Side-chain changes in a minibinder against a Streptomyces anti-sigma factor antagonist

The target was an anti-sigma factor antagonist from Streptomyces, possibly a single domain of the full protein.

Target sequence: MDREAVGTADLGRLRVEVRQVGHTAVFTPSGELDHHTADVLAEPLGAAVDAGVTRLVIDCANLAFCDSTGLNVLLGARLRVEAIGGAVHLAAMRPTVARVFEITGAEAVFTLHDTLDQALQE

Starting binder sequence: SSEEEIKEELKKRIEELAKKVKEEAKKQSPKVRELANELVEITLEKVEKAKYSLKALERAVNQLNMIAQILKKAPDEEAKEFLEQMLKRQ

Computed backbone of the complex, before any changes:
């Protein structure tokens, strides 16, 4: 039931659900975020910022893999939304993805939450 | 042009990062070293196939930097797993 994945050639590895919760857009990627699948997440993030949404929450509970291209998608979204006064929040990262963020230093530039509920209260 | 200058800087960074990856890989197991060297070769080949577009150069810099950080900071078995996953997705 992830309708946003239909717009990219199905490379089989990533689906993204988008929901509005109050003033926050919540993006739930399921699968693997890499150079084959990057646009599946990048496009809805960009669309939300273009629509003036300033609070972006990415629920990472089902994100199984993230490479350098995936990190760049998130960094790009952060840059764009901060330019309009907003922020990107990441929630519920699995240990393996969190380790990639730790190794690369990316954890220092994002607002990280242990749970989706915590990200939504902020 | 300014774009030409940016491309030359990125090409220089790619050369430096590829050397750094190979140097860091020497400190790791033979399998991790093999994976890292293969990823370097694939990364360089992709840049050439993309005719050194700005986007391809930036992706190469980012990928090589990630590989170098993995080799520097992760234990050998963890590095092996990360590099195998990266290789599968090339």

The site spanned loops and helices of the target. The loops supplied the charged R13, E32, D34 and D67, along with H35, H36, F65 and C66. The helices supplied a polar stretch of S68, T69 and N72, and a patch where the hydrophobic V100 and I103 lay among T96, R99 and T104. All structures and binding effects described here were inferred by computation, and none was measured.

The 90-residue binder initially met this site mainly through helix 3, carrying M66 and K73, and helix 4, carrying E78, F82, Q85 and R89. From helix 2, its K46 hydrogen-bonded to target H35. Each step made one change to the parent sequence, meaning the best binder design up to that point.

Step 1 was Q85L, in helix 4, and what it produced was much weaker predicted binding. The glutamine had rested against target F65, but with leucine the binder could not be placed reliably on the target. Leucine would ordinarily suit an aromatic neighbour, so the polar amide may have mattered in a way that this contact did not reveal. The change was dropped.

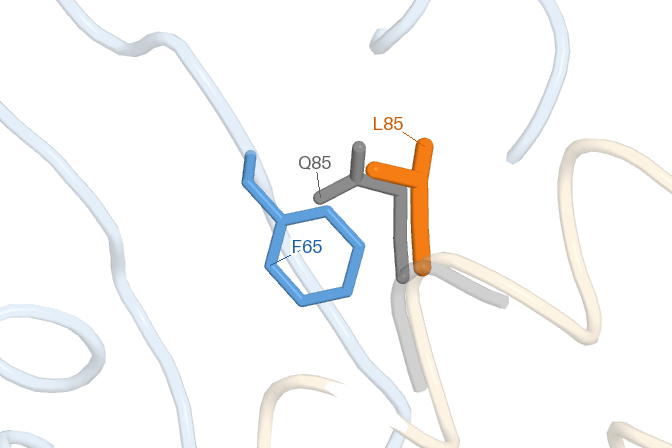
Q85L beside target F65, with the old side chain in gray, the new one in orange and target residues in blue. Dashes in these pictures mark polar contacts in a single prediction; a bond that most other predictions lack is treated as absent in the text.

Once R89Y was introduced into helix 4 in step 2, the design became a far weaker binder by prediction. The arginine had formed salt bridges with target E32 and D34, lain against D34 and F65, and made backbone hydrogen bonds with H35 and H36. The tyrosine variant had no dependable bound arrangement and was discarded. A neutral ring cannot pair with carboxylates as arginine does, which plausibly removed an anchor.

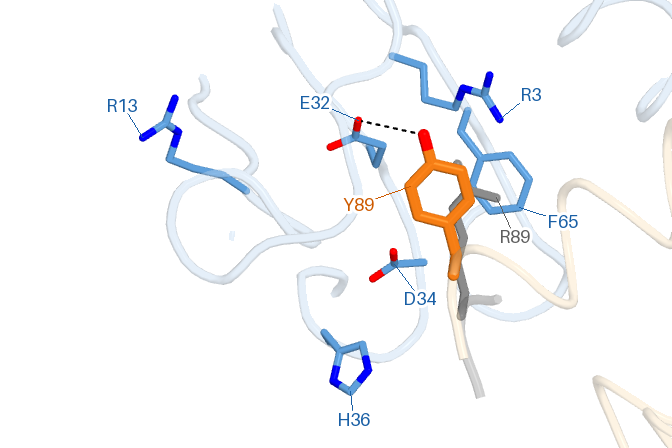
R89Y with target R13, E32, D34, H36 and F65.

Step 3 flagged M66N, in helix 3, as probably binding much more loosely than the parent sequence. The methionine had fitted against target D67, S68 and T104, whereas asparagine left the position of the binder uncertain. A short, polar amide probably could not fill the space taken by a long, flexible, nonpolar side chain. Methionine stayed.

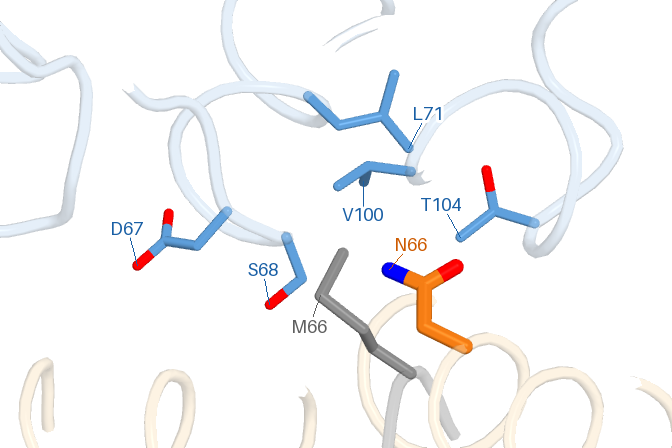
M66N with target D67, S68, L71, V100 and T104.

With K73Q in place in helix 3 at step 4, the target was predicted to be engaged less well than by the parent sequence. The lysine had lain along target I103 and hydrogen-bonded to its backbone, while glutamine only grazed target R99 and I103. Glutamine can also donate a hydrogen bond, but it is shorter and uncharged, and apparently could not hold this one. The starting design remained the parent sequence.

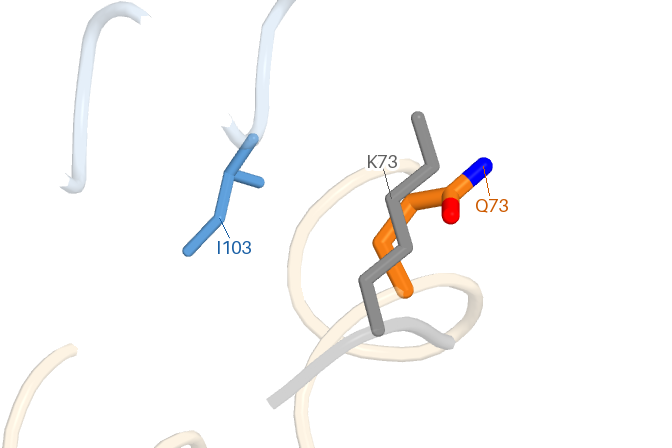
K73Q beside target I103.

What N62R, in helix 3, produced in step 5 was tighter predicted binding. The asparagine had scarcely reached target S68 and N72, and arginine settled against N72, suggesting that the extra length bridged a gap to this polar helix. Elsewhere, binder R59 came to rest on target H35, while binder M66 lost its contact with target T104. N62R was carried forward.

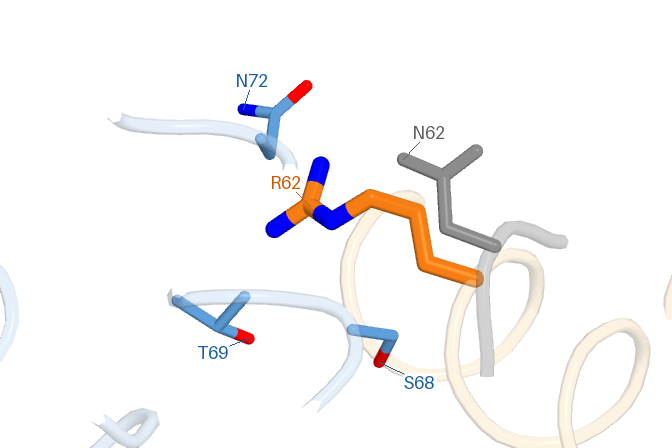
N62R with target S68, T69 and N72.

Once R59F was introduced in step 6, also in helix 3, the design was computed to be a tighter binder. Both the old arginine and the new phenylalanine leaned on target H35, but a flat, uncharged ring may be the better partner for a histidine. One turn along the helix, binder R62 gained contact with target S68 and a hydrogen bond to T69, so some of the benefit may have been indirect. R59F joined N62R in the parent sequence.

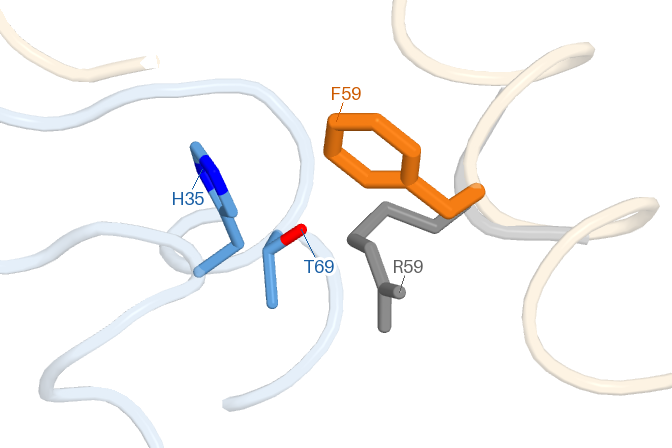
R59F with target H35 and T69.

Step 7 flagged M86L, in helix 4, as probably tighter in binding than the parent sequence. The methionine had only brushed target F65, and leucine was similarly peripheral to F65 and D67, so direct contact explained little. Binder M66 gained packing against target V100, while binder R89 lost packing against target E32. Leucine, which is less flexible and favors helices, may have steadied the binder's own packing near the interface. The change was kept.

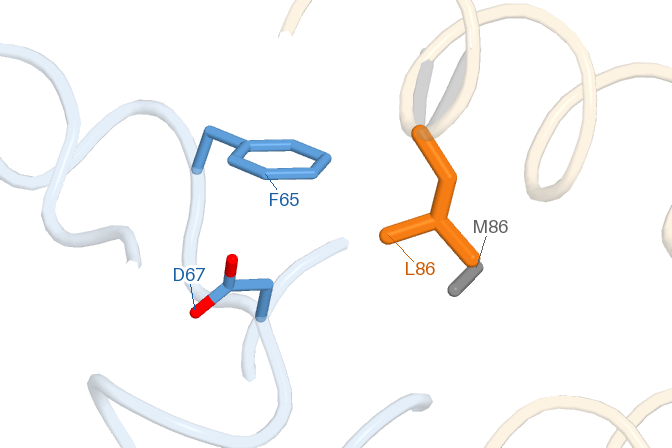
M86L with target F65 and D67.

With L86V at that same position in step 8, modelled engagement of the target was worse than with the parent sequence. Valine kept a faint contact with target F65 but no longer reached D67, and binder M66 came away from target V100. Being shorter and branched near the backbone, valine may have filled the space less well or suited the helix less. Leucine was retained.

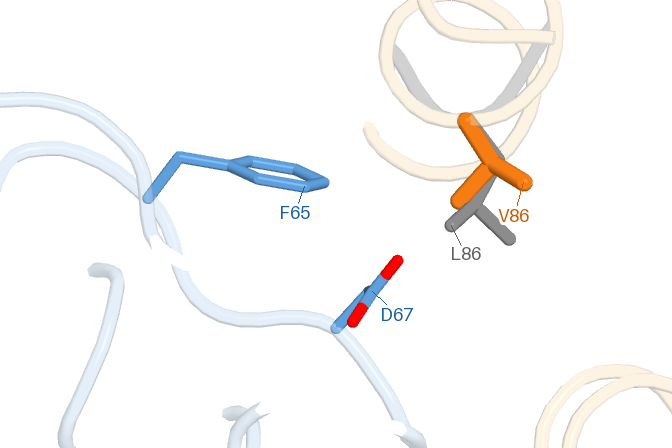
L86V with target F65 and D67.

Step 9 was R89E, in helix 4, and it produced much weaker predicted binding. In the parent sequence, the arginine formed a salt bridge with target E32 while sitting near the positive target R13. Glutamate reversed this, pairing with R13 but lying close to the negative E32 and D34. Contact with target F65 and the backbone hydrogen bond to H36 survived. Binder Q85 gained a hydrogen bond to target E32, and binder M66 shifted from target V100 to L71. Repulsion from the acidic loop probably outweighed the new interactions, and the change was rejected.

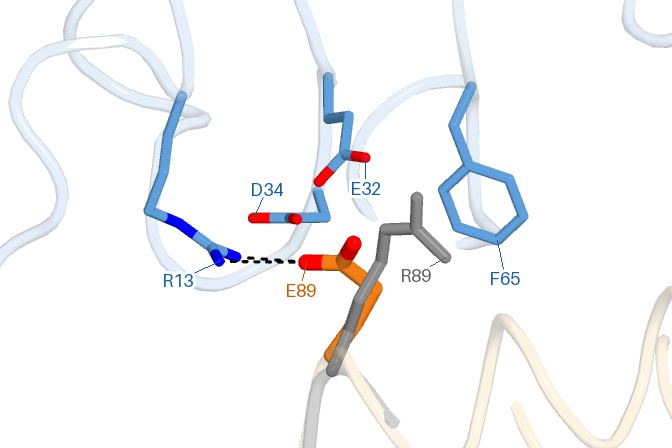
R89E with target R13, E32, D34 and F65.

Once K55H was introduced into helix 3 in step 10, the design was predicted to bind neither appreciably more tightly nor more weakly. Neither lysine nor histidine held a lasting contact with the target, consistent with a position outside the working interface. Binder M66 lost its contact with target V100 here too, a warning against blaming that loss alone for other outcomes. The parent sequence was left as it was.

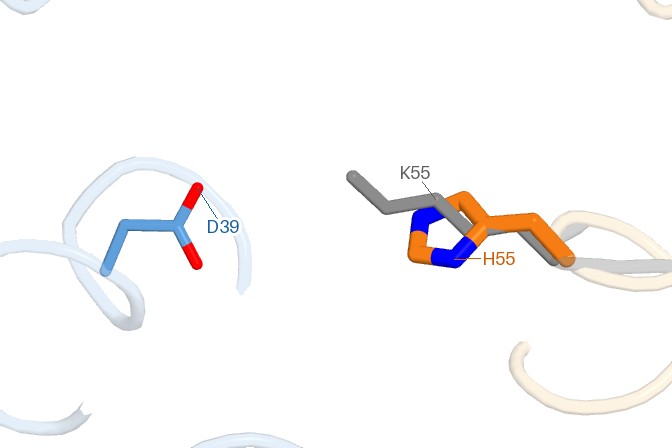
K55H with target D39.

Step 11 flagged R62Y, in helix 3, as probably binding far more loosely than the parent sequence. Tyrosine still lay against target N72 but lacked the arginine's hydrogen bond to T69. Binder R89 picked up packing and a salt bridge with target D34 and a backbone hydrogen bond with H35, while binder M66 left target V100. Bulk against N72 was apparently not enough, even with those gains at the loop. Arginine stayed.

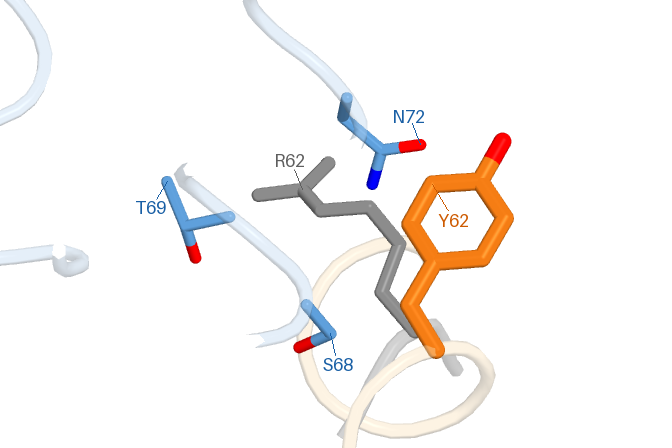
R62Y with target S68, T69 and N72.

With F59N in place in helix 3 at step 12, the target was expected to be engaged much less well than by the parent sequence. The phenylalanine had covered target H35, whereas asparagine found no steady partner. The backbone hydrogen bond between binder Q90 and target H36 also disappeared. Both arginine and phenylalanine had reached H35, so the small amide probably lacked the size to hold this loop. The change was dropped.

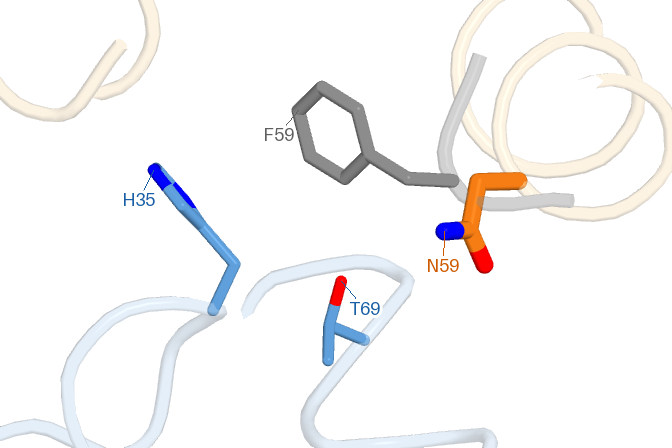
F59N with target H35 and T69.

What F82L, in helix 4, produced in step 13 was essentially unaltered predicted binding. The ring had sat against target R99, V100 and I103, while leucine merely skimmed V100 and I103, and binder R89 gained packing against target E32. The contacts did not readily explain why so much could be given up at no clear cost, but an aromatic ring seemed dispensable here. Phenylalanine remained in the parent sequence.

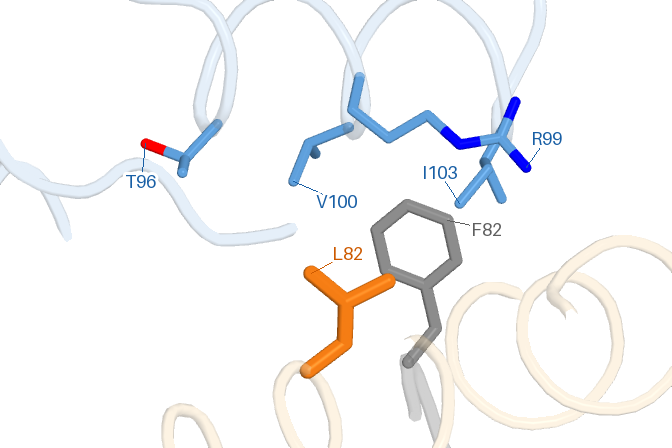
F82L with target T96, R99, V100 and I103.

Once E78L was introduced into helix 4 in step 14, the design became a much weaker binder in the prediction. The glutamate had both lain against target R99 and formed a salt bridge with it, and leucine preserved only the packing. Elsewhere, binder I70 met target I103, binder R89 packed against target E32, and binder M66 traded target V100 for L71. The added packing did not compensate, pointing to the charge pair as the likely contribution of this position. Glutamate was retained.

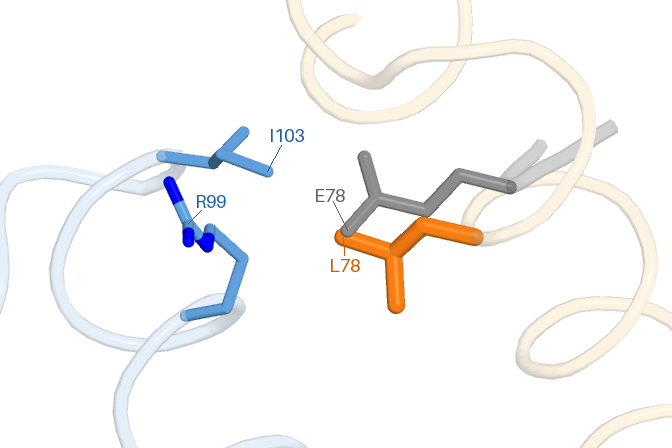
E78L with target R99 and I103.

Step 15 flagged R62Q, in helix 3, as probably a far looser binder than the parent sequence. Glutamine hydrogen-bonded to target N72, replacing the arginine's packing there and its bond to T69. Binder R89 gained a salt bridge with target D34, and binder M66 lost touch with target V100. A hydrogen bond to another part of the polar stretch seemed no substitute for the reach or charge of arginine, and the change was set aside.

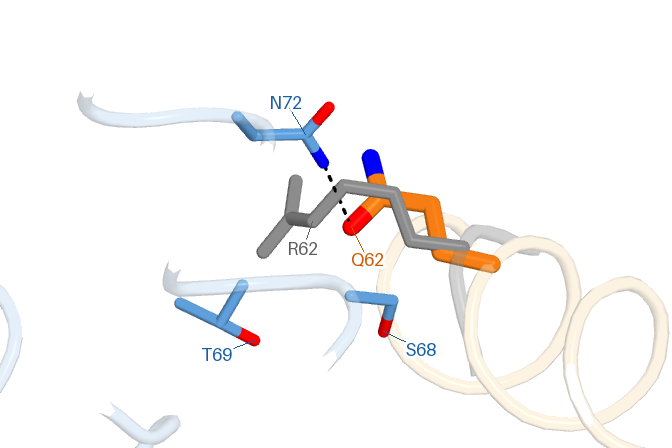
R62Q with target S68, T69 and N72.

With R62H in place at step 16, computed engagement of the target was far poorer than with the parent sequence. Histidine made only glancing contact with target S68 and N72, much like the original asparagine. The hydrogen bond to target T69 was gone, as was the contact of binder M66 with target V100. Of the residues tried here, only arginine bonded to T69, plausibly because it carries its donors at the end of a long chain. It was kept.

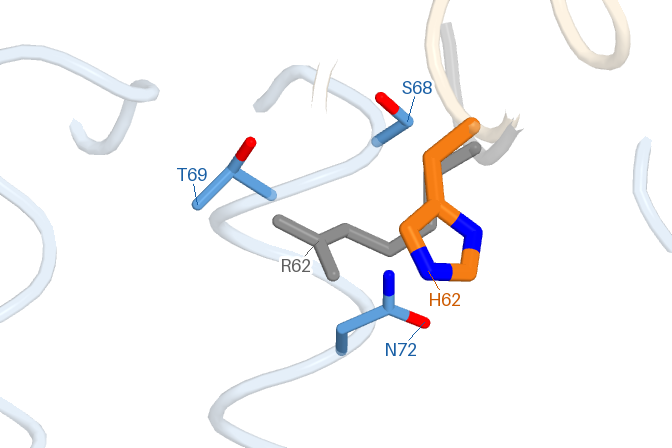
R62H with target S68, T69 and N72.

What R89F, in helix 4, produced in step 17 was weaker predicted binding. Phenylalanine lay against target R13, E32 and F65 and kept the backbone hydrogen bond to H36, but gave up the salt bridge with E32. Binder Q90 gained a backbone hydrogen bond with target H35. The penalty was smaller than with glutamate, perhaps because a neutral ring avoided repulsion. Tyrosine had also cost more, but in an earlier parent sequence, so the two rings could not be compared directly. The change was not adopted.

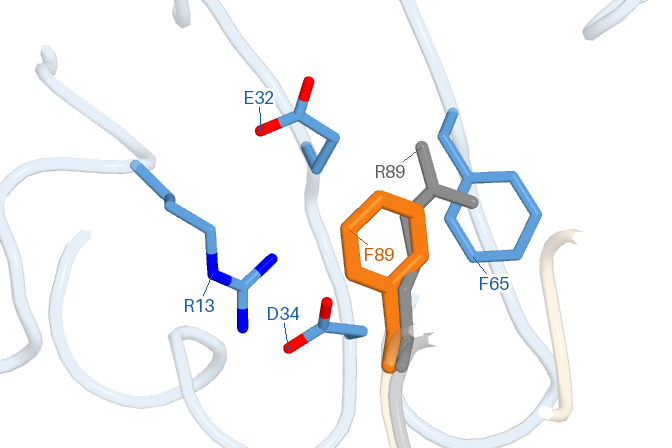
R89F with target R13, E32, D34 and F65.

Once K73V was introduced into helix 3 in step 18, the design was modelled as a weaker binder. Valine preserved contact with target I103 but could not hydrogen-bond to its backbone, and binder M66 again parted from target V100. Glutamine had lost the same hydrogen bond, which suggested that the lysine's charged tip mattered beyond its hydrophobic stem. Lysine stayed.

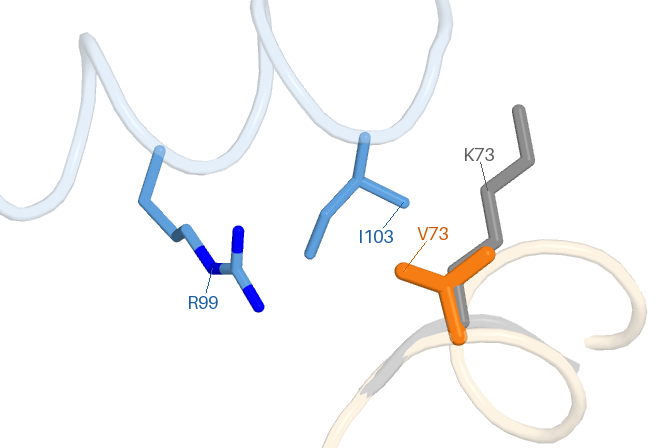
K73V with target R99 and I103.

The best design overall was the one from step 7, carrying N62R, R59F and M86L. It was predicted to bind far better than the starting design, and its interface was modelled with confidence.

Final binder sequence: SSEEEIKEELKKRIEELAKKVKEEAKKQSPKVRELANELVEITLEKVEKAKYSLKALEFAVRQLNMIAQILKKAPDEEAKEFLEQLLKRQ

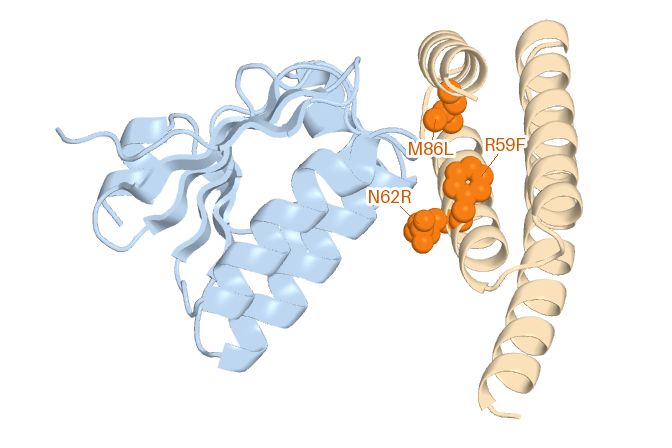
The whole final complex, with the target in pale blue, the binder in pale orange and the side chains changed by R59F, N62R and M86L as orange spheres.

Taken together, the predictions favored long, charged binder side chains with specific polar partners. These were R62 for target T69 and N72, K73 for the backbone of target I103, E78 for target R99, and R89 for the acidic loop around target E32. Alongside them, the predictions favored an aromatic F59 against target H35, a flexible, nonpolar M66 against target D67, S68 and V100, and Q85 beside target F65. Leucine did better than methionine or valine at binder position 86, despite little direct contact. Hydrogen bonds from binder K46, Q63 and Q90 to target H35, S68 and H36, respectively, completed the interface, but those positions were never varied.

The binder tolerated histidine at 55 and leucine at 82 without predicted gain. The predictions argued against small amides at 59 and 66, leucine at 85, anything tried in place of arginine at 62, and a negative charge at 89. They also argued against giving up a hydrogen bond or salt bridge at binder positions 62, 73, 78 and 89, even for a side chain that still packed against the target.